# Mutating a minibinder against thioredoxin

The target was thioredoxin from Oxalobacteraceae.

Target sequence: MSILTLQPNTRAQLAEWLSGDAWVIACLCAAWCDTCRAYRNAFDELAARHPDKRFVWIDIEDEADVVGDIDVENFPTLLIQRSDTVAFFGTVLPDAKLADRLIAAQAAKSDSEIRAEAVSSAERQGWQQDCNLRVRLSEVLG

Starting binder sequence: HVSEEEKKEIAIELKRRAEKVKFLLSEIIEGGKLTAASINETGMNLYKYSRMIRRYDKQGALTPAQKEEYYKLKNIFYKILEAFAKLV

Here is the predicted structure of the unmutated complex.
């Protein structure tokens, strides 16, 4: 199916998704965050509208080992990744239409465009080093 | 390796983080400010504190007492979260 909650027993599934070619959209949140709880239903609906993509809900405290040094400033935070390339990382409004447009913008790009953007700035290069879920999972599962 | 001067700076920052969380917790417990806003502010401050704890523990820069203080505050906050969940 196209959505999961990240837990120790679903880490391997997320790693498998990131080994393939599917777009992975992660929402980083915390259980105590009221905005996050309100956003969960919208995130589930968004996943249902994109059956070709993979969605993961990550509690930054429950999955601290995976999240590691990822610098979450506020919630909700989206991380959009395909394979080994982080295309987007940032705090977003809890708005499904905004997320839908953001996802569409990334998915419309070619692999070469995504890779070129990934190294186009110090900030984006930092995302590859610090926010790459494929790397994070390999360290935890390894 | 982490120098003695770096450890002093870390201790100052961790103490600042701990005092902030203690203040926010006291506003909830003693001040009666059990709201979504106070929970979110306390949670974010505790999360940022947890990141420092994880980072510096990996570097071997923490004492057992510094880690213990963090876990005590985390436990208090989670008890508050349990109480708050019953109200909603």
């Amino acid at each position: 199916m196209s959505i999961l909650t990240l837990q120790p027993n679903t880490r391997a599934q997320l790693a498998e998704w990131l080994s393939g070619d599917a777009w992975v959209i992660a929402c980083l949140c915390a259980a105590w965050c009221d905005t996050c709880r309100a956003y969960r239903n919208a995130f589930d609906e968004l996943a249902a509208r994109h059956p070709d993509k993979r969605f993961v809900w990550i509690d930054i405290e429950d999955e601290a080992d995976v999240v590691g040094d990822i610098d979450v400033e506020n919630f909700p935070t989206l991380l959009i990744q395909r394979s080994d390339t982080v295309a987007f990382f940032g705090t977003v409004l809890p708005d499904a239409k905004l997320a839908d447009r953001l996802i569409a913008a990334q998915a419309a790009k070619s692999d070469s465009e995504i890779r070129a953007e990934a190294v186009s700035s110090a900030e984006r290069q930092g995302w590859q080093q610090d926010c790459n879920l494929r790397v994070r999972l390999s360290e935890v599962l390894g | 390796h982490v120098s003695e001067e770096e450890k002093k700076e870390i201790a100052i920052e961790l103490k600042r983080r701990a005092e902030k969380v203690k203040f926010l917790l006291s506003e909830i417990i003693e001040g009666g400010k059990l709201t979504a806003a106070s929970i979110n502010e306390t949670g974010m401050n505790l999360y940022k504190y947890s990141r420092m704890i994880r980072r510096y523990d990996k570097q071997g820069a923490l004492t057992p007492a510094q880690k213990e203080e963090y876990y005590k505050l985390k436990n208090i906050f989670y008890k508050i979260l349990e109480a708050f969940a019953k109200l909603v």

All structures and binding outcomes here were predicted by computer, and none was measured in an experiment.

## p.Asn40Ser/p.Arg54Ala/p.Leu81Ala

On the binder's second helix, Asn40 hydrogen-bonded to the backbone of target Asp34, while Arg54 formed a salt bridge with target Asp65 and bonded to the backbone of Ala64. Binder Leu81, on the third helix, rested against target Trp32.

Shortening all three gave a design that ranked worse than its parent, the starting sequence. No reliable bound structure emerged, perhaps because polar and hydrophobic contacts were removed together.

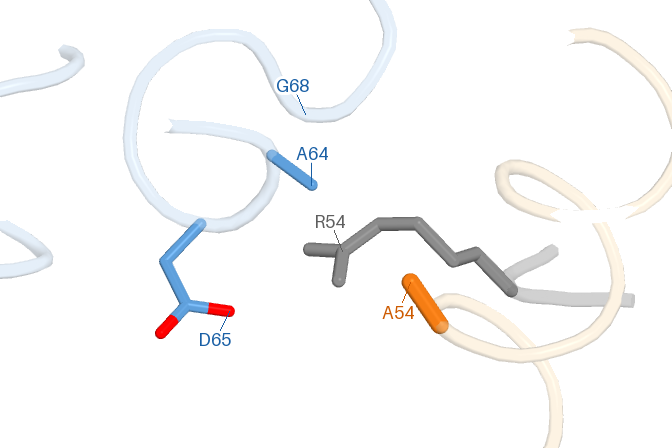
The p.Arg54Ala site, with the old side chain in gray, the new one in orange, and target Ala64, Asp65 and Gly68 in blue. Each close-up shows one of several predicted models, with close polar atoms joined by dashes; a bond that most other predictions lack is treated as absent in the text.

## p.Gly43Trp

Gly43, in the binder's second helix, only grazed target Trp32. Tryptophan here was predicted to diminish binding. The binder could not be placed with confidence, possibly because a bulky ring does not fit where the helix approaches the target.

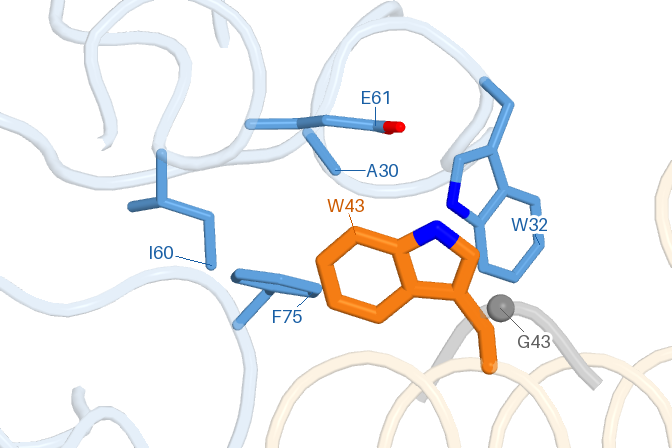
p.Gly43Trp with target Trp32, Ile60, Glu61 and Phe75.

## p.Asn40Gln/p.Arg54Gln/p.Phe77Tyr

In the parent, binder Asn40 reached target Asp34, binder Arg54 engaged target Ala64 and Asp65, and Phe77 on the third helix lay against target Trp32. The triple mutant ranked worse.

Its placement was uncertain. Neutral glutamine cannot keep arginine's salt bridge, although either of the other mutations could also have contributed.

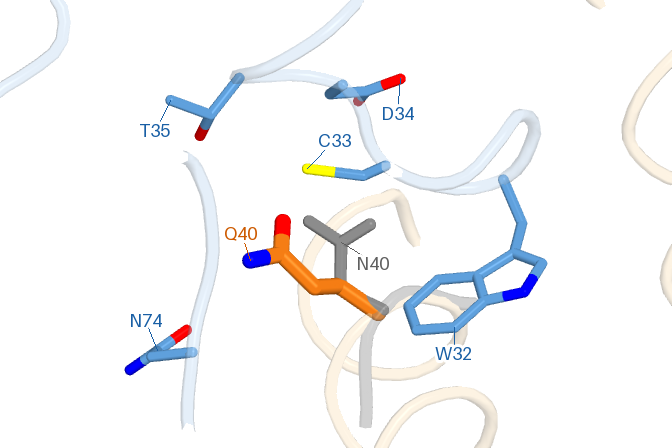
p.Asn40Gln with target Trp32, Cys33, Asp34 and Asn74.

## p.Phe77Asp

This design exchanged the ring of binder Phe77, which contacted target Trp32, for a short acidic side chain. Predicted binding diminished, and there was no dependable model of the complex. A charged group that prefers water was probably a poor substitute beside the tryptophan ring.

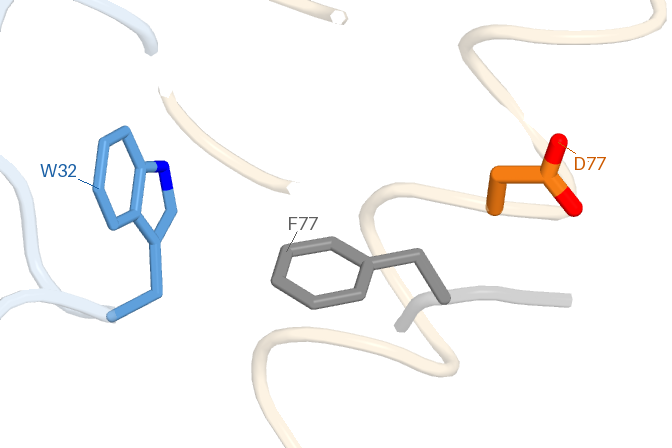
p.Phe77Asp beside target Trp32.

## p.Asn40His/p.Ile80Val/p.Ala83Pro

Of these binder residues, only Asn40 had a stable contact, its bond to the backbone of target Asp34. Ile80 and Ala83 sat in the third helix. The design ranked about level with the parent and was not kept.

His40 leaned on target Trp32 and hydrogen-bonded to target Asn74. That may have been an even trade, or a gain masked by putting proline in a helix.

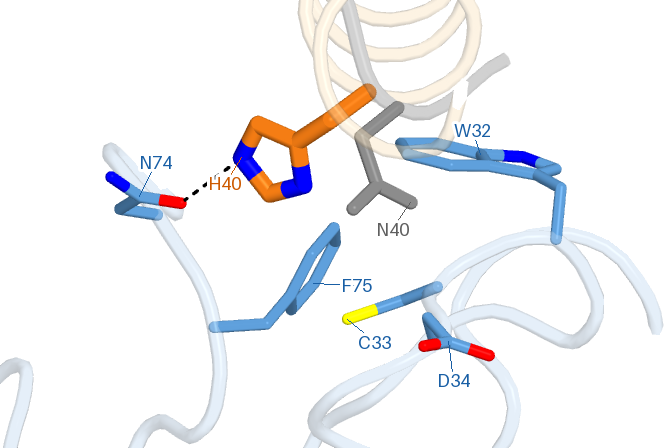
p.Asn40His with target Trp32, Asp34 and Asn74.

## p.Glu30Asp/p.Asn75Asp/p.Phe84Tyr

Binder Glu30, in the first helix, and Asn75, in the third, made no lasting contact, while binder Phe84 brushed target Arg37. Predicted binding was essentially unchanged, so the parent stayed.

Tyr84 only skimmed target Asp34. Binder Tyr47 lost contact with target Val72, and binder Arg54 lost its bond to target Ala64, with no evident net cost.

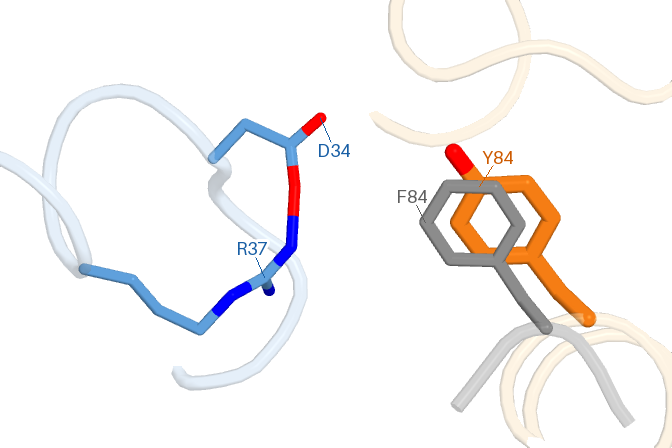
p.Phe84Tyr with target Asp34 and Arg37.

## p.Gly43Leu/p.Tyr47Trp

Two residues a turn apart on the binder's second helix were enlarged: Gly43, which lightly touched target Trp32, and Tyr47, which sat against target Ile60 and Val72. The pair ranked worse.

No convincing bound arrangement was found. Crowding at position 43 would fit the earlier tryptophan result, but this design could not separate the two mutations.

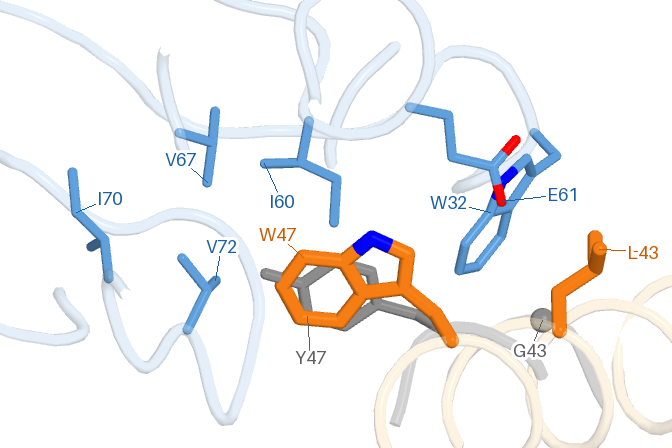
p.Gly43Leu/p.Tyr47Trp with target Trp32, Ile60, Val67 and Val72.

## p.Asn40Tyr/p.Ser50Arg

Binder Asn40 bonded to the backbone of target Asp34, whereas Ser50, farther along the second helix, had no regular partner. Together, the mutations were predicted to boost binding, and this design became the parent.

Tyr40 lay against target Trp32 and Cys33 and hydrogen-bonded to Asn74 and the backbone of Phe75. Binder Arg50 formed a salt bridge with target Glu61, bonded to the backbone of Ile60 and touched Ala64. Binder Arg51 also gained contact with target Asp69 and Ile70. Both longer side chains plausibly helped by spanning gaps, though their separate contributions were unknown.

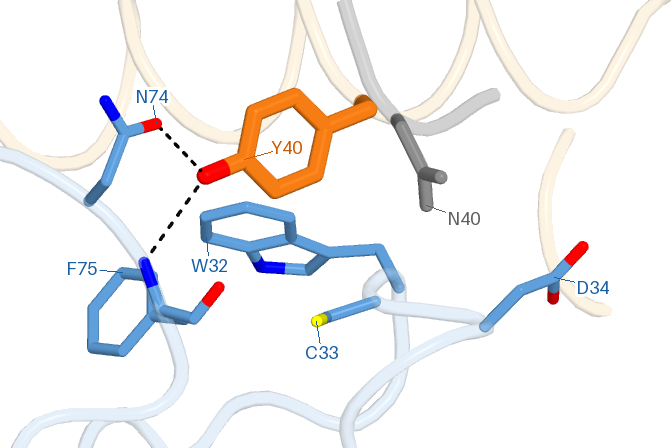
p.Asn40Tyr with target Trp32, Cys33, Asn74 and Phe75.

## p.Tyr47Trp

In the new parent, binder Tyr47 nestled among target Ile60, Val67 and Val72 and hydrogen-bonded to the backbone of Ile70. With tryptophan there, the design ranked worse.

Trp47 kept only the contacts with Ile60 and Val67. Although binder Tyr40 gained packing against target Phe75, binder Arg50 lost its links to target Ile60 and Glu61. In this setting, the larger ring seemed to disturb neighboring polar interactions.

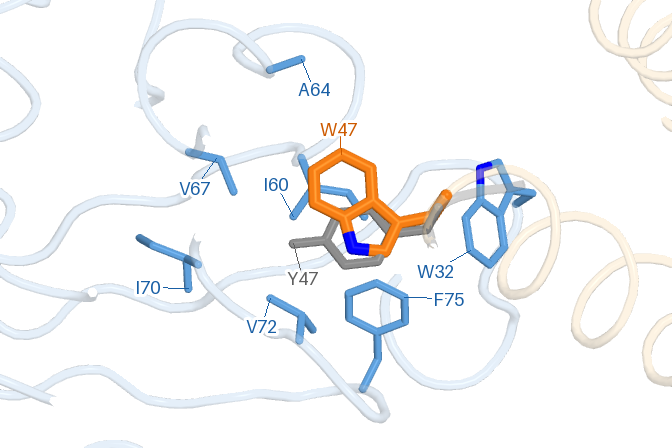
p.Tyr47Trp with target Ile60, Val67, Ile70 and Val72.

## p.Tyr40Met

Binder Tyr40 combined packing against target Trp32 and Cys33 with hydrogen bonds to Asn74 and Phe75. Substituting methionine was predicted to diminish binding.

Met40 touched target Trp32, Cys33 and Phe75 but made no hydrogen bonds, and binder Ile39 slipped off Trp32. Flexible hydrophobic bulk apparently could not replace a ring with a polar tip.

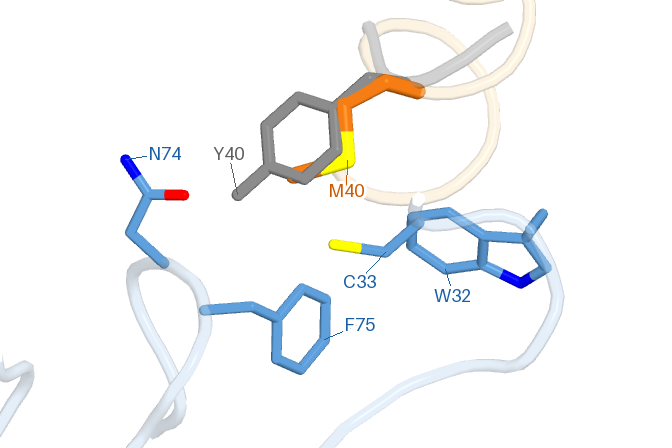
p.Tyr40Met with target Trp32, Cys33, Asn74 and Phe75.

## p.Gly43Trp alongside Tyr40 and Arg50

Binder Gly43 still made only glancing contact with target Trp32 when tryptophan was tried in this parent. The design ranked far worse and yielded no trustworthy complex. This strengthened the inference that glycine's lack of a side chain let the helix sit close to the target.

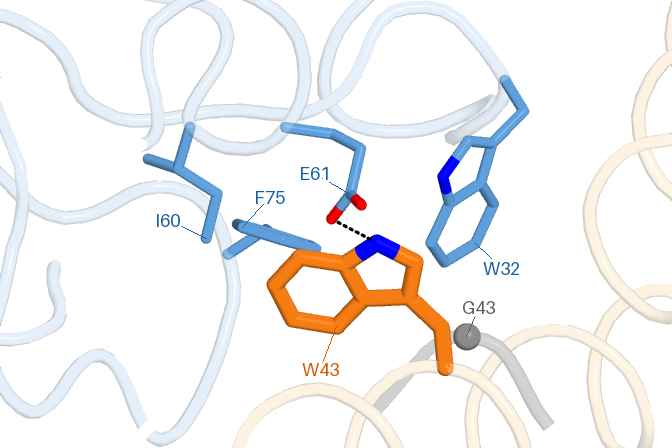
p.Gly43Trp among target Trp32, Ile60, Glu61 and Phe75.

## p.Ala36Lys

Ala36, on the binder's second helix, scarcely reached target Asp34. The lysine version ranked better and was carried forward.

Lys36 lay along Asp34 and formed a salt bridge with it. As the only mutation, it earned the credit, most likely by bringing a positive charge within reach of the acid.

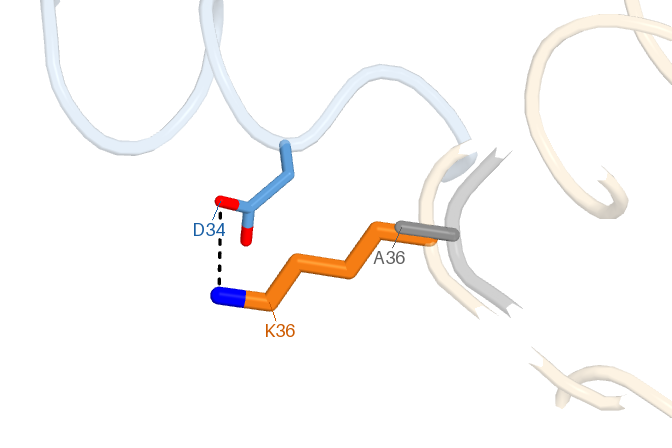
p.Ala36Lys beside target Asp34.

## p.Ile39Phe/p.Tyr40Gln/p.Arg50Leu

On the second helix, binder Ile39 and Tyr40 both touched target Trp32, with Tyr40 also bonding to target Asn74 and Phe75. Binder Arg50 paired with target Glu61 and bonded to the backbone of Ile60 and Gly68. Replacing all three was predicted to diminish binding sharply.

The complex was too uncertain to read contacts from. Losing both the tyrosine ring and the arginine charge was a likely cause, though phenylalanine might also have crowded Trp32.

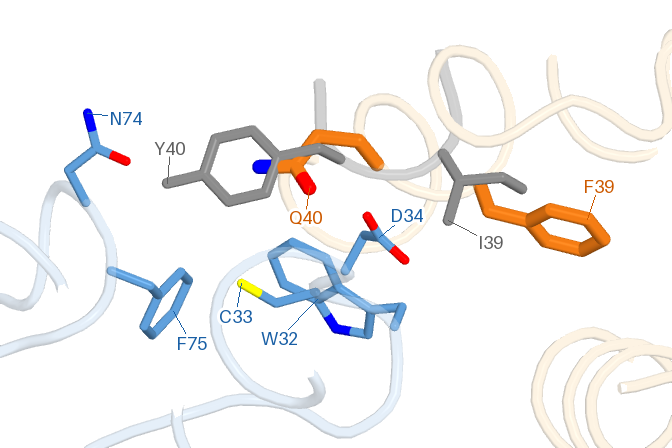
p.Ile39Phe/p.Tyr40Gln with target Trp32, Cys33, Asn74 and Phe75.

## p.Tyr47Trp/p.Leu73Lys/p.Lys74Arg

Binder Tyr47 contacted target Ile60, Val67, Val72 and Phe75 and bonded to the backbone of Ile70. On the binder's third helix, Leu73 had no persistent contact, while Lys74 formed a salt bridge with target Glu61. This combination ranked better and became the parent.

Trp47 now lay across target Ile60, Glu61, Ala64 and Val67. Binder Arg74 maintained the salt bridge to Glu61, and binder Arg50 shifted its backbone bond from Ile60 to Glu61. Binder Tyr40 and Met44 gained packing against target Phe75 and Glu73, respectively, although binder Arg54 lost its salt bridge to target Asp65.

Since p.Tyr47Trp alone had ranked worse in an earlier parent, either its surroundings now suited it or the accompanying mutations outweighed its cost.

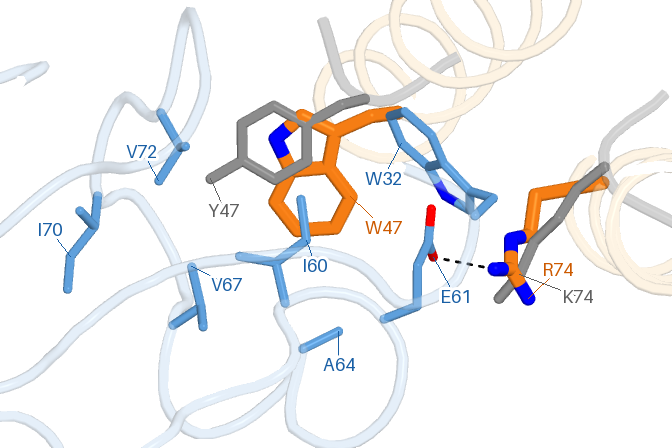
p.Tyr47Trp/p.Lys74Arg with target Ile60, Glu61, Ala64 and Val67.

## p.Lys48Glu/p.Arg50Leu/p.Arg74Tyr

Binder Arg50 and Arg74 both formed salt bridges with target Glu61, while Lys48 on the second helix had no consistent partner. The mutant ranked far worse than the parent.

Leu50 hardly reached target Glu61 and Ala64, Tyr74 offered Glu61 only a hydrogen bond, and binder Glu48 remained unengaged. Removing positive charge opposite an acidic surface was the likeliest explanation.

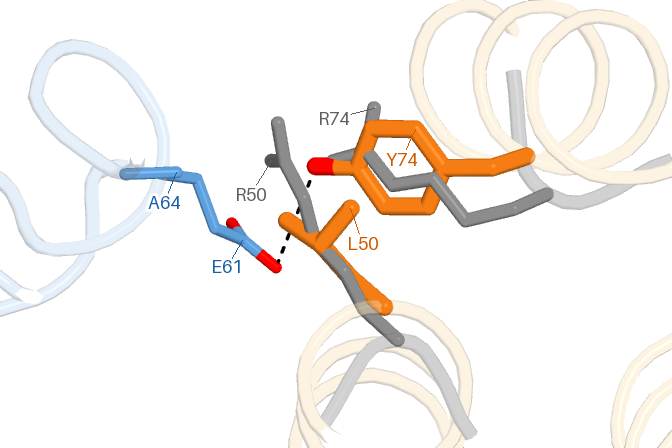
p.Arg50Leu/p.Arg74Tyr with target Glu61 and Ala64.

## p.Trp47Leu/p.Arg50Asn/p.Arg74Asp

Here the same arginines facing target Glu61 were replaced along with binder Trp47, which covered target Ile60, Glu61, Ala64 and Val67. Predicted binding was greatly diminished.

Leu47 reached only Ile60, Asn50 made marginal contact, and binder Asp74 put a negative charge near Glu61. Reduced packing, lost salt bridges and repulsion probably acted together.

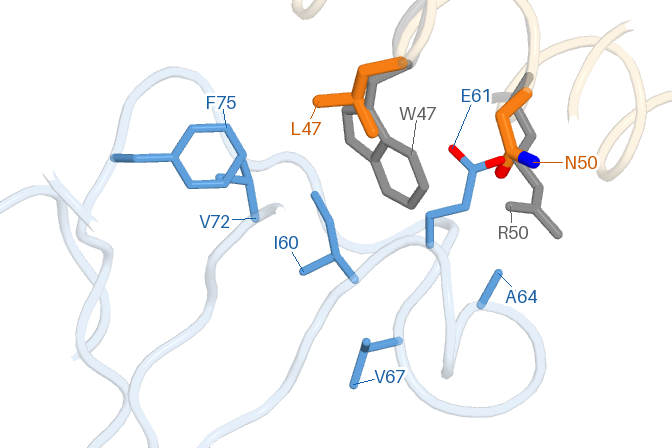
p.Trp47Leu/p.Arg50Asn with target Ile60, Glu61, Ala64 and Val67.

## p.Glu82Met

Glu82, on the binder's third helix, had no sustained contact with the target. Methionine was predicted to boost binding, and the mutation was kept.

Met82 settled against target Ala31 and Trp32. A flexible, nonpolar side chain presumably suited that surface better than a carboxylate and extended the hydrophobic cover around the tryptophan.

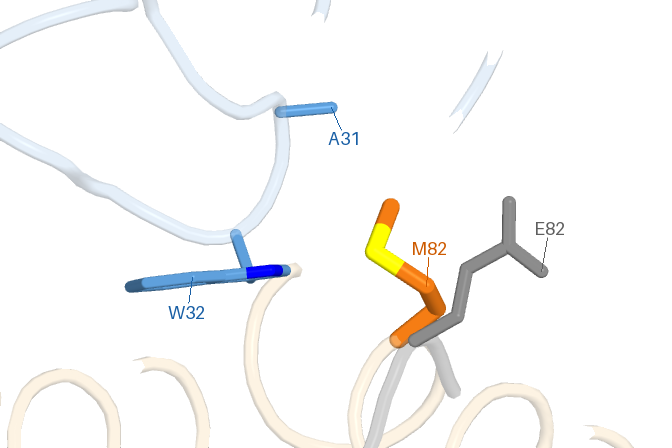
p.Glu82Met with target Ala31 and Trp32.

## The resulting binder

The best design overall was p.Ala36Lys/p.Asn40Tyr/p.Tyr47Trp/p.Ser50Arg/p.Leu73Lys/p.Lys74Arg/p.Glu82Met. It ranked far better than the starting binder, and its interface was predicted with confidence.

Final binder sequence: HVSEEEKKEIAIELKRRAEKVKFLLSEIIEGGKLTKASIYETGMNLWKYRRMIRRYDKQGALTPAQKEEYYKKRNIFYKILMAFAKLV

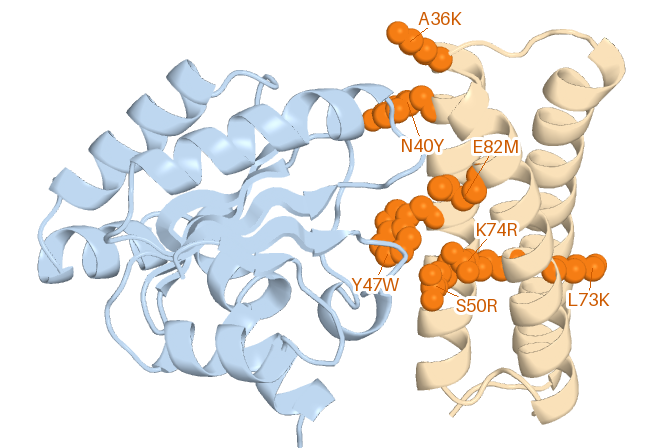
The whole final complex, with the target in pale blue, the binder in pale orange and the side chains that differ from the start as orange spheres.

## What this thioredoxin wants from a binder

The predictions favored nonpolar packing around target Trp32, supplied by binder Ile39, Tyr40, Met44, Tyr78, Leu81, Met82 and Ala85. At position 40, they preferred a ring that could also hydrogen-bond to target Asn74. Position 47 suited an aromatic residue against target Ile60 and Val67, with tryptophan advancing only alongside other mutations.

They also favored long, positively charged side chains opposite the target's acids. Binder Lys36 paired with target Asp34, and binder Arg50 and Arg74 with target Glu61. Binder Arg51, Arg54 and Lys58 met target Asp71, Asp65 and Asp69, respectively.

The predictions argued against bulk in place of binder Gly43, methionine in place of Tyr40 and aspartate in place of Phe77. Judging from designs with several mutations, they also strongly disfavored stripping away the positive charges that faced target Glu61.